Student: Which surface of the target does this antibody Fv cover? The target is from the dihydrolipoyllysine-residue acetyltransferase component of a Bacillota pyruvate dehydrogenase complex.

Target sequence: MPKHGLTMREGTVIKWLKKEGEEVKAGEEVVEIFTGKVNIMITAANEGILKKILVNEGCVAEVGTPIGIIEDIN

Starting Fv: VH: QVQLVQSGGEVKKPGASVKVSCKASGYTDTRSITSWVRQAPGQGLEWMGWILHLNGVTNYEQKFQGRVTMTTDTSTGTAYMELRSLTSDDTAVYYCARAKPVTRGKYSIQVMDVWGQGTTVTVSS VL: DIQLTQSPDSLAVSLGERATINCKSSQSLLFELTDDYALAWYQQKPGQPPKLLIYWASTRASGVPDRFSGSGSGTDFTLTISSLQAEDVAVYYCQQLYSGVETFGGGTKVDIK

Computed backbone of the complex, before any changes:
Amino acid sequence: MPKHGLTMREGTVIKWLKKEGEEVKAGEEVVEIFTGKVNIMITAANEGILKKILVNEGCVAEVGTPIGIIEDIN
Amino acid sequence: QVQLVQSGGEVKKPGASVKVSCKASGYTDTRSITSWVRQAPGQGLEWMGWILHLNGVTNYEQKFQGRVTMTTDTSTGTAYMELRSLTSDDTAVYYCARAKPVTRGKYSIQVMDVWGQGTTVTVSS
Amino acid sequence: DIQLTQSPDSLAVSLGERATINCKSSQSLLFELTDDYALAWYQQKPGQPPKLLIYWASTRASGVPDRFSGSGSGTDFTLTISSLQAEDVAVYYCQQLYSGVETFGGGTKVDIK
């Protein structure tokens, strides 16, 4: 099961920099969140495809909430 | 190129409320915050709170919690700050400022890049 | 709660001379992963709204003259005007952006001697 959830730091999803179905590289920026104090870019841990966005732009989520699914290419 | 135009000055009696508007001319970015800062005569800058345009989430300074309401109207690009139960201590110039994220690595802080002209609120008997 | 203490409260500096303004934070403003400090400086001229000068402690905002520089680390920060000009008469404020509470220092008034 080579899928990895992107998890939320508490805050608002500001912008998805990748679309569902788009390839991502390890370390590539995928989503920007606003934590109430700073904006943080969340990066992909592994090369893969952004399969599913679980939390849309403008939505608030708590720490540890899965916000997206990246499926490994391998 | 963004300018912030605030509503005109107001004279209020103690116990009243005031609602100050802050309209961005031209392009608006809902992904940034608008901060509200006031300045009493001869005094420094006092942060009151911010609002995120994207979803209306707010953060208020503790001393204003319960007396302040910040809102936005995304269709007009306008932010509002309402301060209730006014006293003479609330006499000040009220500024809005639109934040601009500035990046270091994976972090961006929201700096107050663009400021409105200020709205003078005078509270007197 | 993060508190910012500016010093001095006011200073008078001859035209062309160096002005030095200090800001001390009650706690570190360090973003450890990047070694950057979440501190900004603003200039407020009489009768005007504040204007952003410096962010991330040492980065000049667009359009800010080279005579303005920021430095410092940890809890101790400095704004330097290397050669004071007449148009630099203003009150200067530091601001911390480390927390979601956007605290300002008390201000430092700079006048021409």

Tutor: It covers strand residues T12 to K15, the nearby E57 and G58, and the strands and loop running from F34 to M41. Binder residues carry H: or L: and are numbered sequentially along each chain; unprefixed residues are the target's. The structures are predicted, and every binding outcome is computed from them rather than measured.

Student: Would L:G100E help or hurt the interaction with the target?

Tutor: Help, the prediction says. Glycine in CDR-L3 only grazes G36 and K37, whereas glutamate packs against both. Its charge may suit the lysine, but no salt bridge appears, so added packing is the safer inference. This mutant becomes the incumbent, the design to build on and compare against.

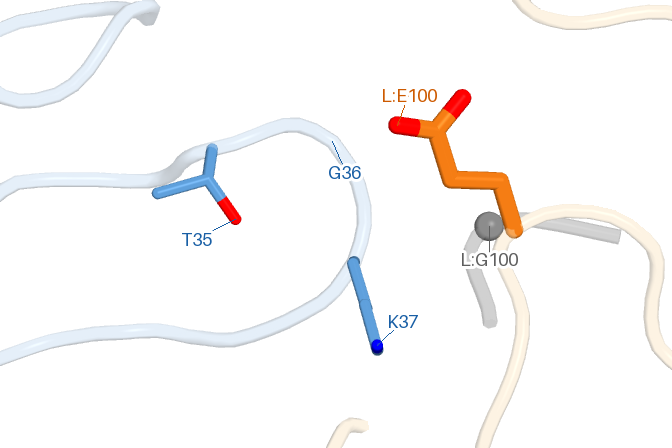
L:G100E beside T35, G36 and K37, with the old side chain gray, the new one orange and target residues blue. These views use one predicted model apiece and draw its polar contacts as dashes; the text counts only contacts that most of the models share.

Student: Is H:K106L with H:Q110N an upgrade?

Tutor: Yes, a predicted upgrade, and both are kept. In CDR-H3, leucine retains lysine's backbone hydrogen bond and packing with M41, and adds contact with T43. The shorter amide of H:N110 still hydrogen-bonds to N39. A nonpolar side chain plausibly suits the methionine, though neither mutation can take sole credit.

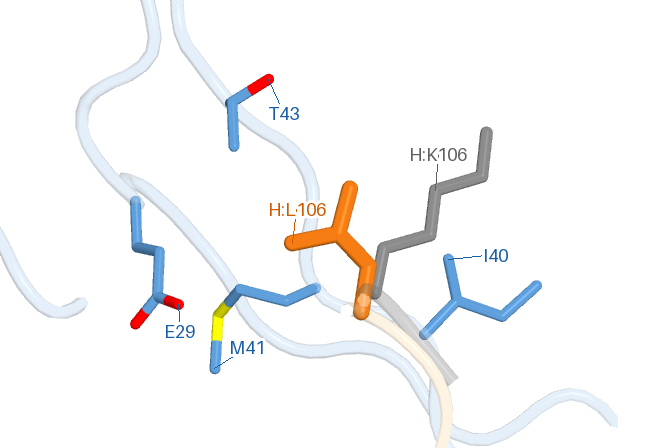
H:K106L with target residues E29, I40, M41 and T43.

Student: Verdict on H:W50F?

Tutor: Neutral in the model. Either aromatic side chain at this CDR-H2 position rests against F34 and G36, so the smaller ring seems sufficient. The incumbent keeps its tryptophan.

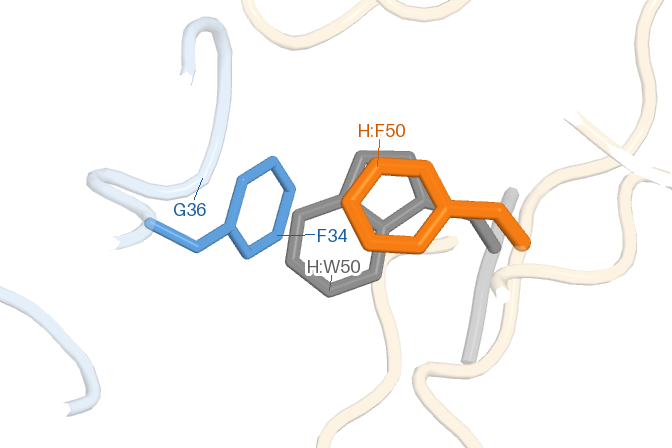
H:W50F next to F34 and G36.

Student: I only have budget for mutants predicted to improve binding. Does H:S108R with L:F31L qualify?

Tutor: It doesn't; predicted binding drops sharply. In the incumbent, H:S108 pairs its backbone with that of N39, and L:F31 in CDR-L1 lies against V38. The mutant has no reliable placement, so its contacts are unknown. Arginine might crowd the backbone pairing, or leucine might cover V38 less well.

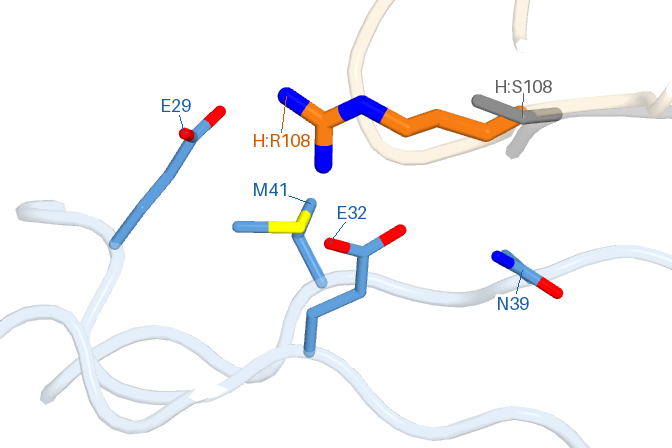
H:S108R with E29, E32, N39 and M41.

Student: Is H:P101V harmful or helpful?

Tutor: Very harmful, apparently: the model no longer settles on a bound arrangement. This proline only brushes N39, so its contacts don't explain the loss. Proline restricts the backbone, and I infer that it holds CDR-H3 in a shape that fits the target.

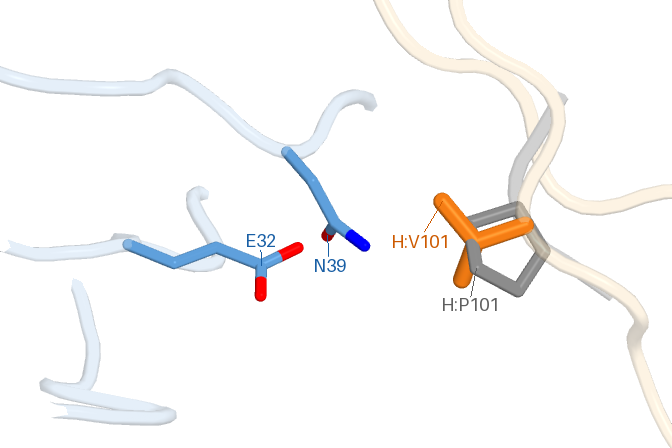
H:P101V near E32 and N39.

Student: Would H:L52I help or hurt?

Tutor: It is predicted to hurt. Leucine in CDR-H2 sits against T12 and I14. Isoleucine gives up both for F34, and a new contact between H:L54 and E57 fails to compensate. The two are isomers, but isoleucine branches closer to the backbone, which probably directs its bulk away from that patch.

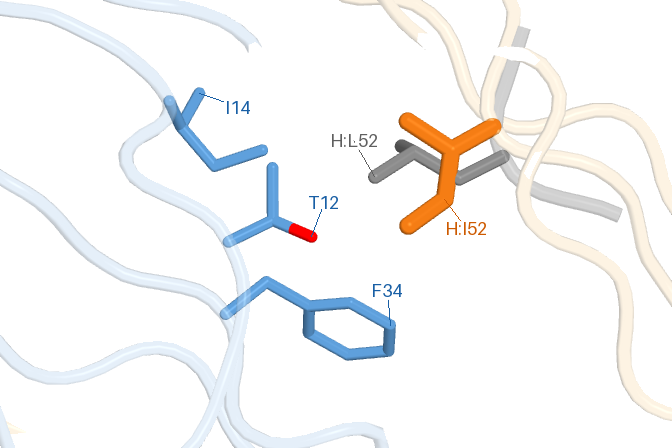
H:L52I among T12, I14 and F34.

Student: Is H:P101D with H:N110D an upgrade?

Tutor: No, a large predicted downgrade, with no trustworthy complex to inspect. The incumbent's proline lightly touches N39, and its asparagine hydrogen-bonds there. Aspartate lacks the amide's hydrogen-bond donor and adds charge. However, replacing the proline alone is already very costly, so this says little about H:N110D itself.

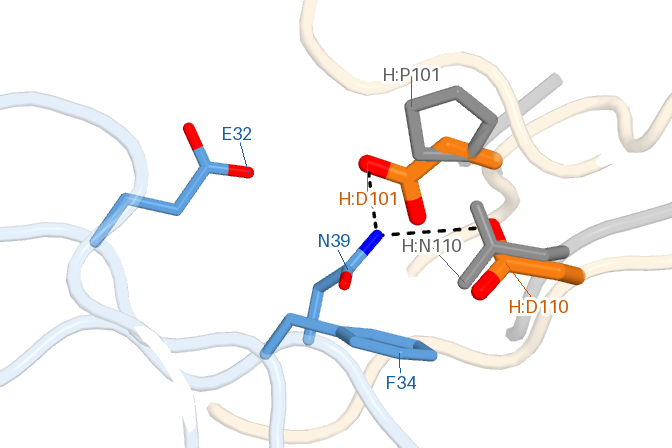
H:N110D and H:P101D with E32, F34 and N39.

Student: Verdict on H:R31K with H:Y107K?

Tutor: Detrimental, as computed. In CDR-H1, arginine packs against I14 and K15; lysine keeps I14, loses K15 and forms a salt bridge with E57. In CDR-H3, tyrosine covers I40, while lysine leaves it and scarcely reaches N39. The lost hydrophobic cover may outweigh the salt bridge, but the effects aren't separated.

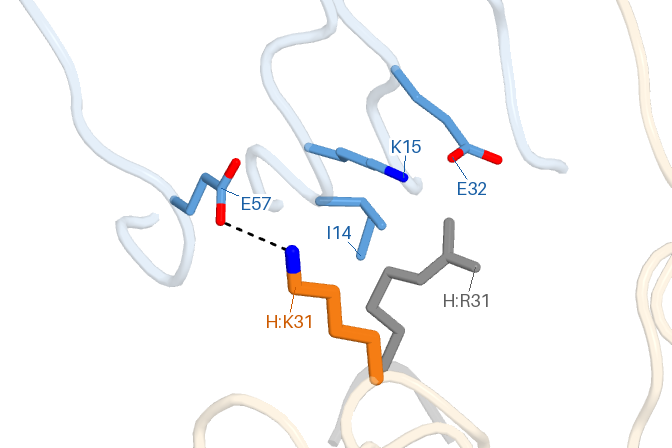
H:R31K with I14, K15, E32 and E57.

Student: Does L:F31W with L:E100Q earn a place in my budget?

Tutor: It doesn't; expected binding goes down. Tryptophan keeps phenylalanine's contact with V38 and adds K37. Glutamine keeps glutamate's packing on G36 and K37 and adds a hydrogen bond to the T35 backbone. These gains don't explain the decline, though losing a negative charge beside K37 could contribute.

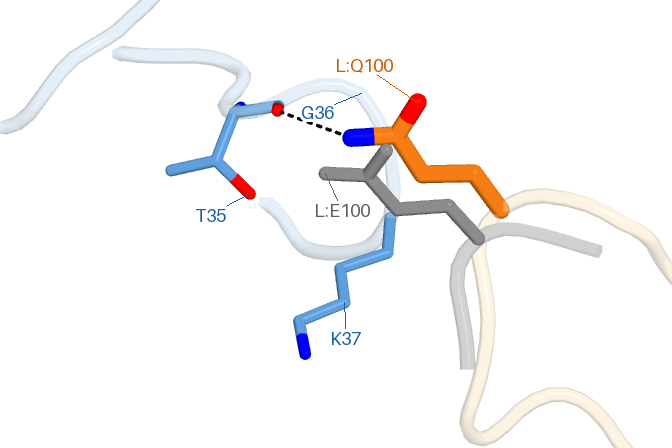
L:E100Q beside T35, G36 and K37.

Student: Is H:I33V with H:N55T harmful or helpful?

Tutor: Strongly harmful, going by the prediction, which leaves the binding geometry uncertain. In the incumbent, H:I33 in CDR-H1 packs against F34. H:N55 in CDR-H2 touches G58 and hydrogen-bonds to its backbone and to T12. Threonine may be too short to bridge them, although valine also trims the surface available to F34.

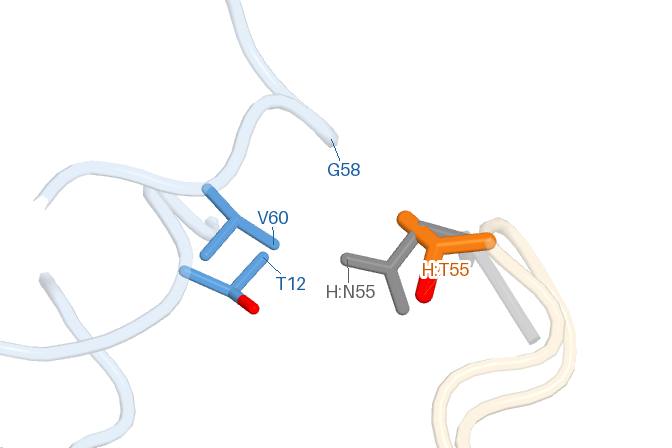
H:N55T, laid onto the earlier design's pose, with T12, G58 and V60.

Student: Would H:I33H with L:Y98W help or hurt?

Tutor: Neither, really, in the model. Histidine rests against F34 as isoleucine does. In CDR-L3, tryptophan preserves tyrosine's hydrogen bond to K37, which uses the binder's backbone and so needn't depend on the ring. The incumbent stays.

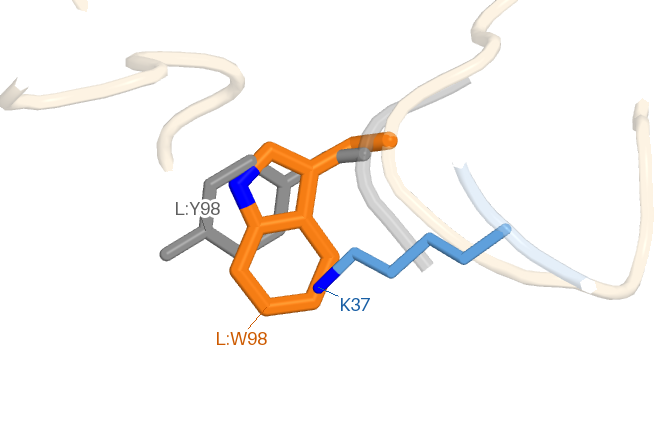
L:Y98W next to K37.

Student: Is L:T34V with L:Y98L an upgrade?

Tutor: Yes, a computed upgrade, and the new incumbent. Neither threonine nor valine at L:34 in CDR-L1 makes lasting contact with the target. Leucine at L:98 loses the backbone hydrogen bond and only skims K37. The contacts offer no explanation; an effect on the light-chain loops themselves is a guess.

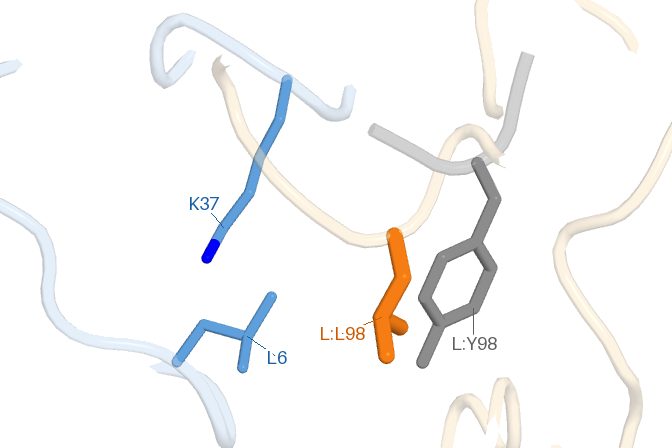
L:Y98L with L6 and K37.

Student: Verdict on H:L52I in this new background?

Tutor: Detrimental again, by prediction. Isoleucine once more trades T12 and I14 for F34. Seeing this in both backgrounds strengthens the inference that shape matters here as well as hydrophobicity.

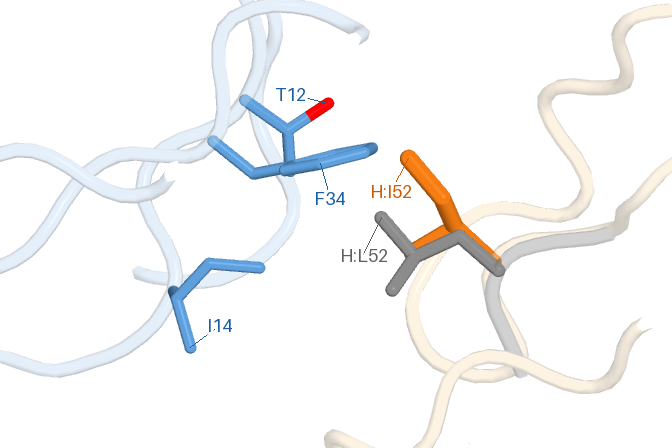
H:L52I with T12, I14 and F34.

Student: Does H:L106Q with H:N110W qualify for the budget?

Tutor: It doesn't; modelled binding falls steeply, and no dependable pose emerges. Glutamine puts a polar group where leucine packs against M41 and T43, beside the backbone bond to M41. Tryptophan puts a large ring where a small amide bonds to N39. Since polar lysine is accommodated at H:106 in the starting design, I suspect the ring more, without proof.

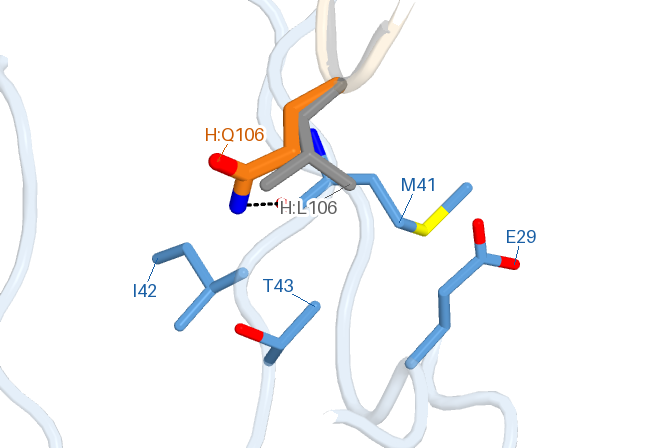
H:L106Q with E29, M41, I42 and T43.

Student: Is H:L54M with L:L33E harmful or helpful?

Tutor: Helpful, the model suggests, and both carry forward. In CDR-H2, methionine keeps leucine's contacts with I14 and G58 and also reaches E57, while H:N55 stops packing on G58. In CDR-L1, L:L33 touches the target's H4, but glutamate has no persistent partner. Methionine's flexible reach may help, or glutamate may be more comfortable facing solvent.

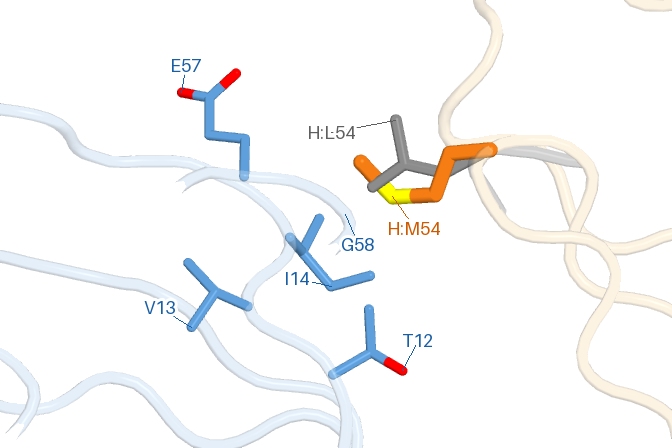
H:L54M with T12, V13, I14, E57 and G58.

Student: Would H:L52Y help or hurt?

Tutor: Hurt, according to the prediction. Tyrosine keeps leucine's contact with T12 but exchanges I14 for F34. Isoleucine also loses I14, which suggests that touching F34 from here is a poor substitute.

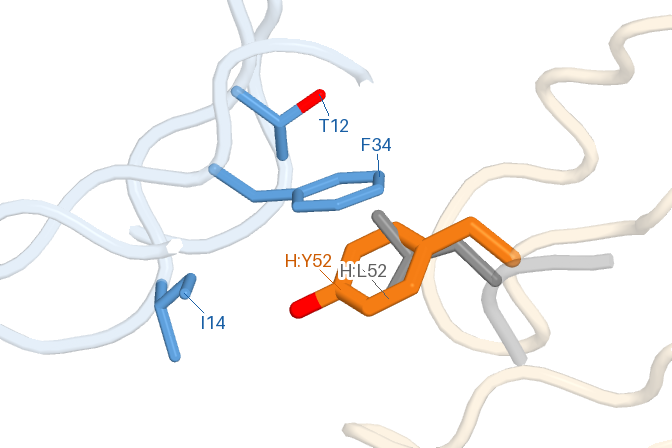
H:L52Y among T12, I14 and F34.

Student: Is H:L52R with H:S108F an upgrade?

Tutor: No, a severe predicted downgrade, with no credible bound structure. Arginine brings charge to leucine's place against T12 and I14, and phenylalanine adds bulk where serine pairs backbones with N39. Both mutants that enlarge H:S108 fare very badly, consistent with limited room, but each carries another mutation.

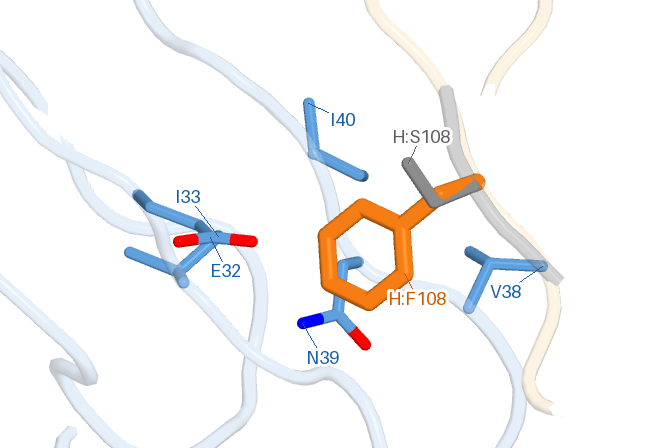
H:S108F, laid onto the earlier design's pose, with E32, I33, V38, N39 and I40.

Student: Which design comes out best overall?

Tutor: The incumbent carrying H:L54M, H:K106L, H:Q110N, L:L33E, L:T34V, L:Y98L and L:G100E. It is predicted to bind far better than the start, and its modelled interface is confident.

Final Fv: VH: QVQLVQSGGEVKKPGASVKVSCKASGYTDTRSITSWVRQAPGQGLEWMGWILHMNGVTNYEQKFQGRVTMTTDTSTGTAYMELRSLTSDDTAVYYCARAKPVTRGLYSINVMDVWGQGTTVTVSS VL: DIQLTQSPDSLAVSLGERATINCKSSQSLLFEEVDDYALAWYQQKPGQPPKLLIYWASTRASGVPDRFSGSGSGTDFTLTISSLQAEDVAVYYCQQLLSEVETFGGGTKVDIK

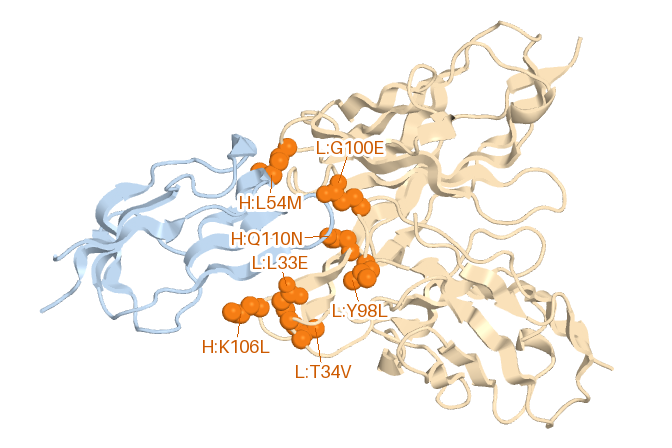
The whole final complex, with the target pale blue, the binder pale orange and side chains that differ from the start as orange spheres.

Student: So what does this target want from a binder?

Tutor: Around T12, I14 and G58, the predictions favor leucine at H:52, a flexible nonpolar side chain at H:54 and the bridging amide of H:N55, with H:R31 also against I14. F34 takes packing from H:33 and an aromatic at H:50, both with some latitude.

Along N39 to T43, they favor backbone pairing through a small H:S108 and a hydrophobic H:L106, with H:Y107 over I40, an amide at H:110 for N39, and H:P101 apparently shaping the loop. On G36 to V38, they favor L:E100 and L:F31.

They argue most directly against replacing H:P101 or H:L52. Bulk at H:108 or H:110 and shortening H:N55 also look risky, though that evidence comes from paired mutations. An extra hydrogen bond or salt bridge is not enough reason to expect tighter binding.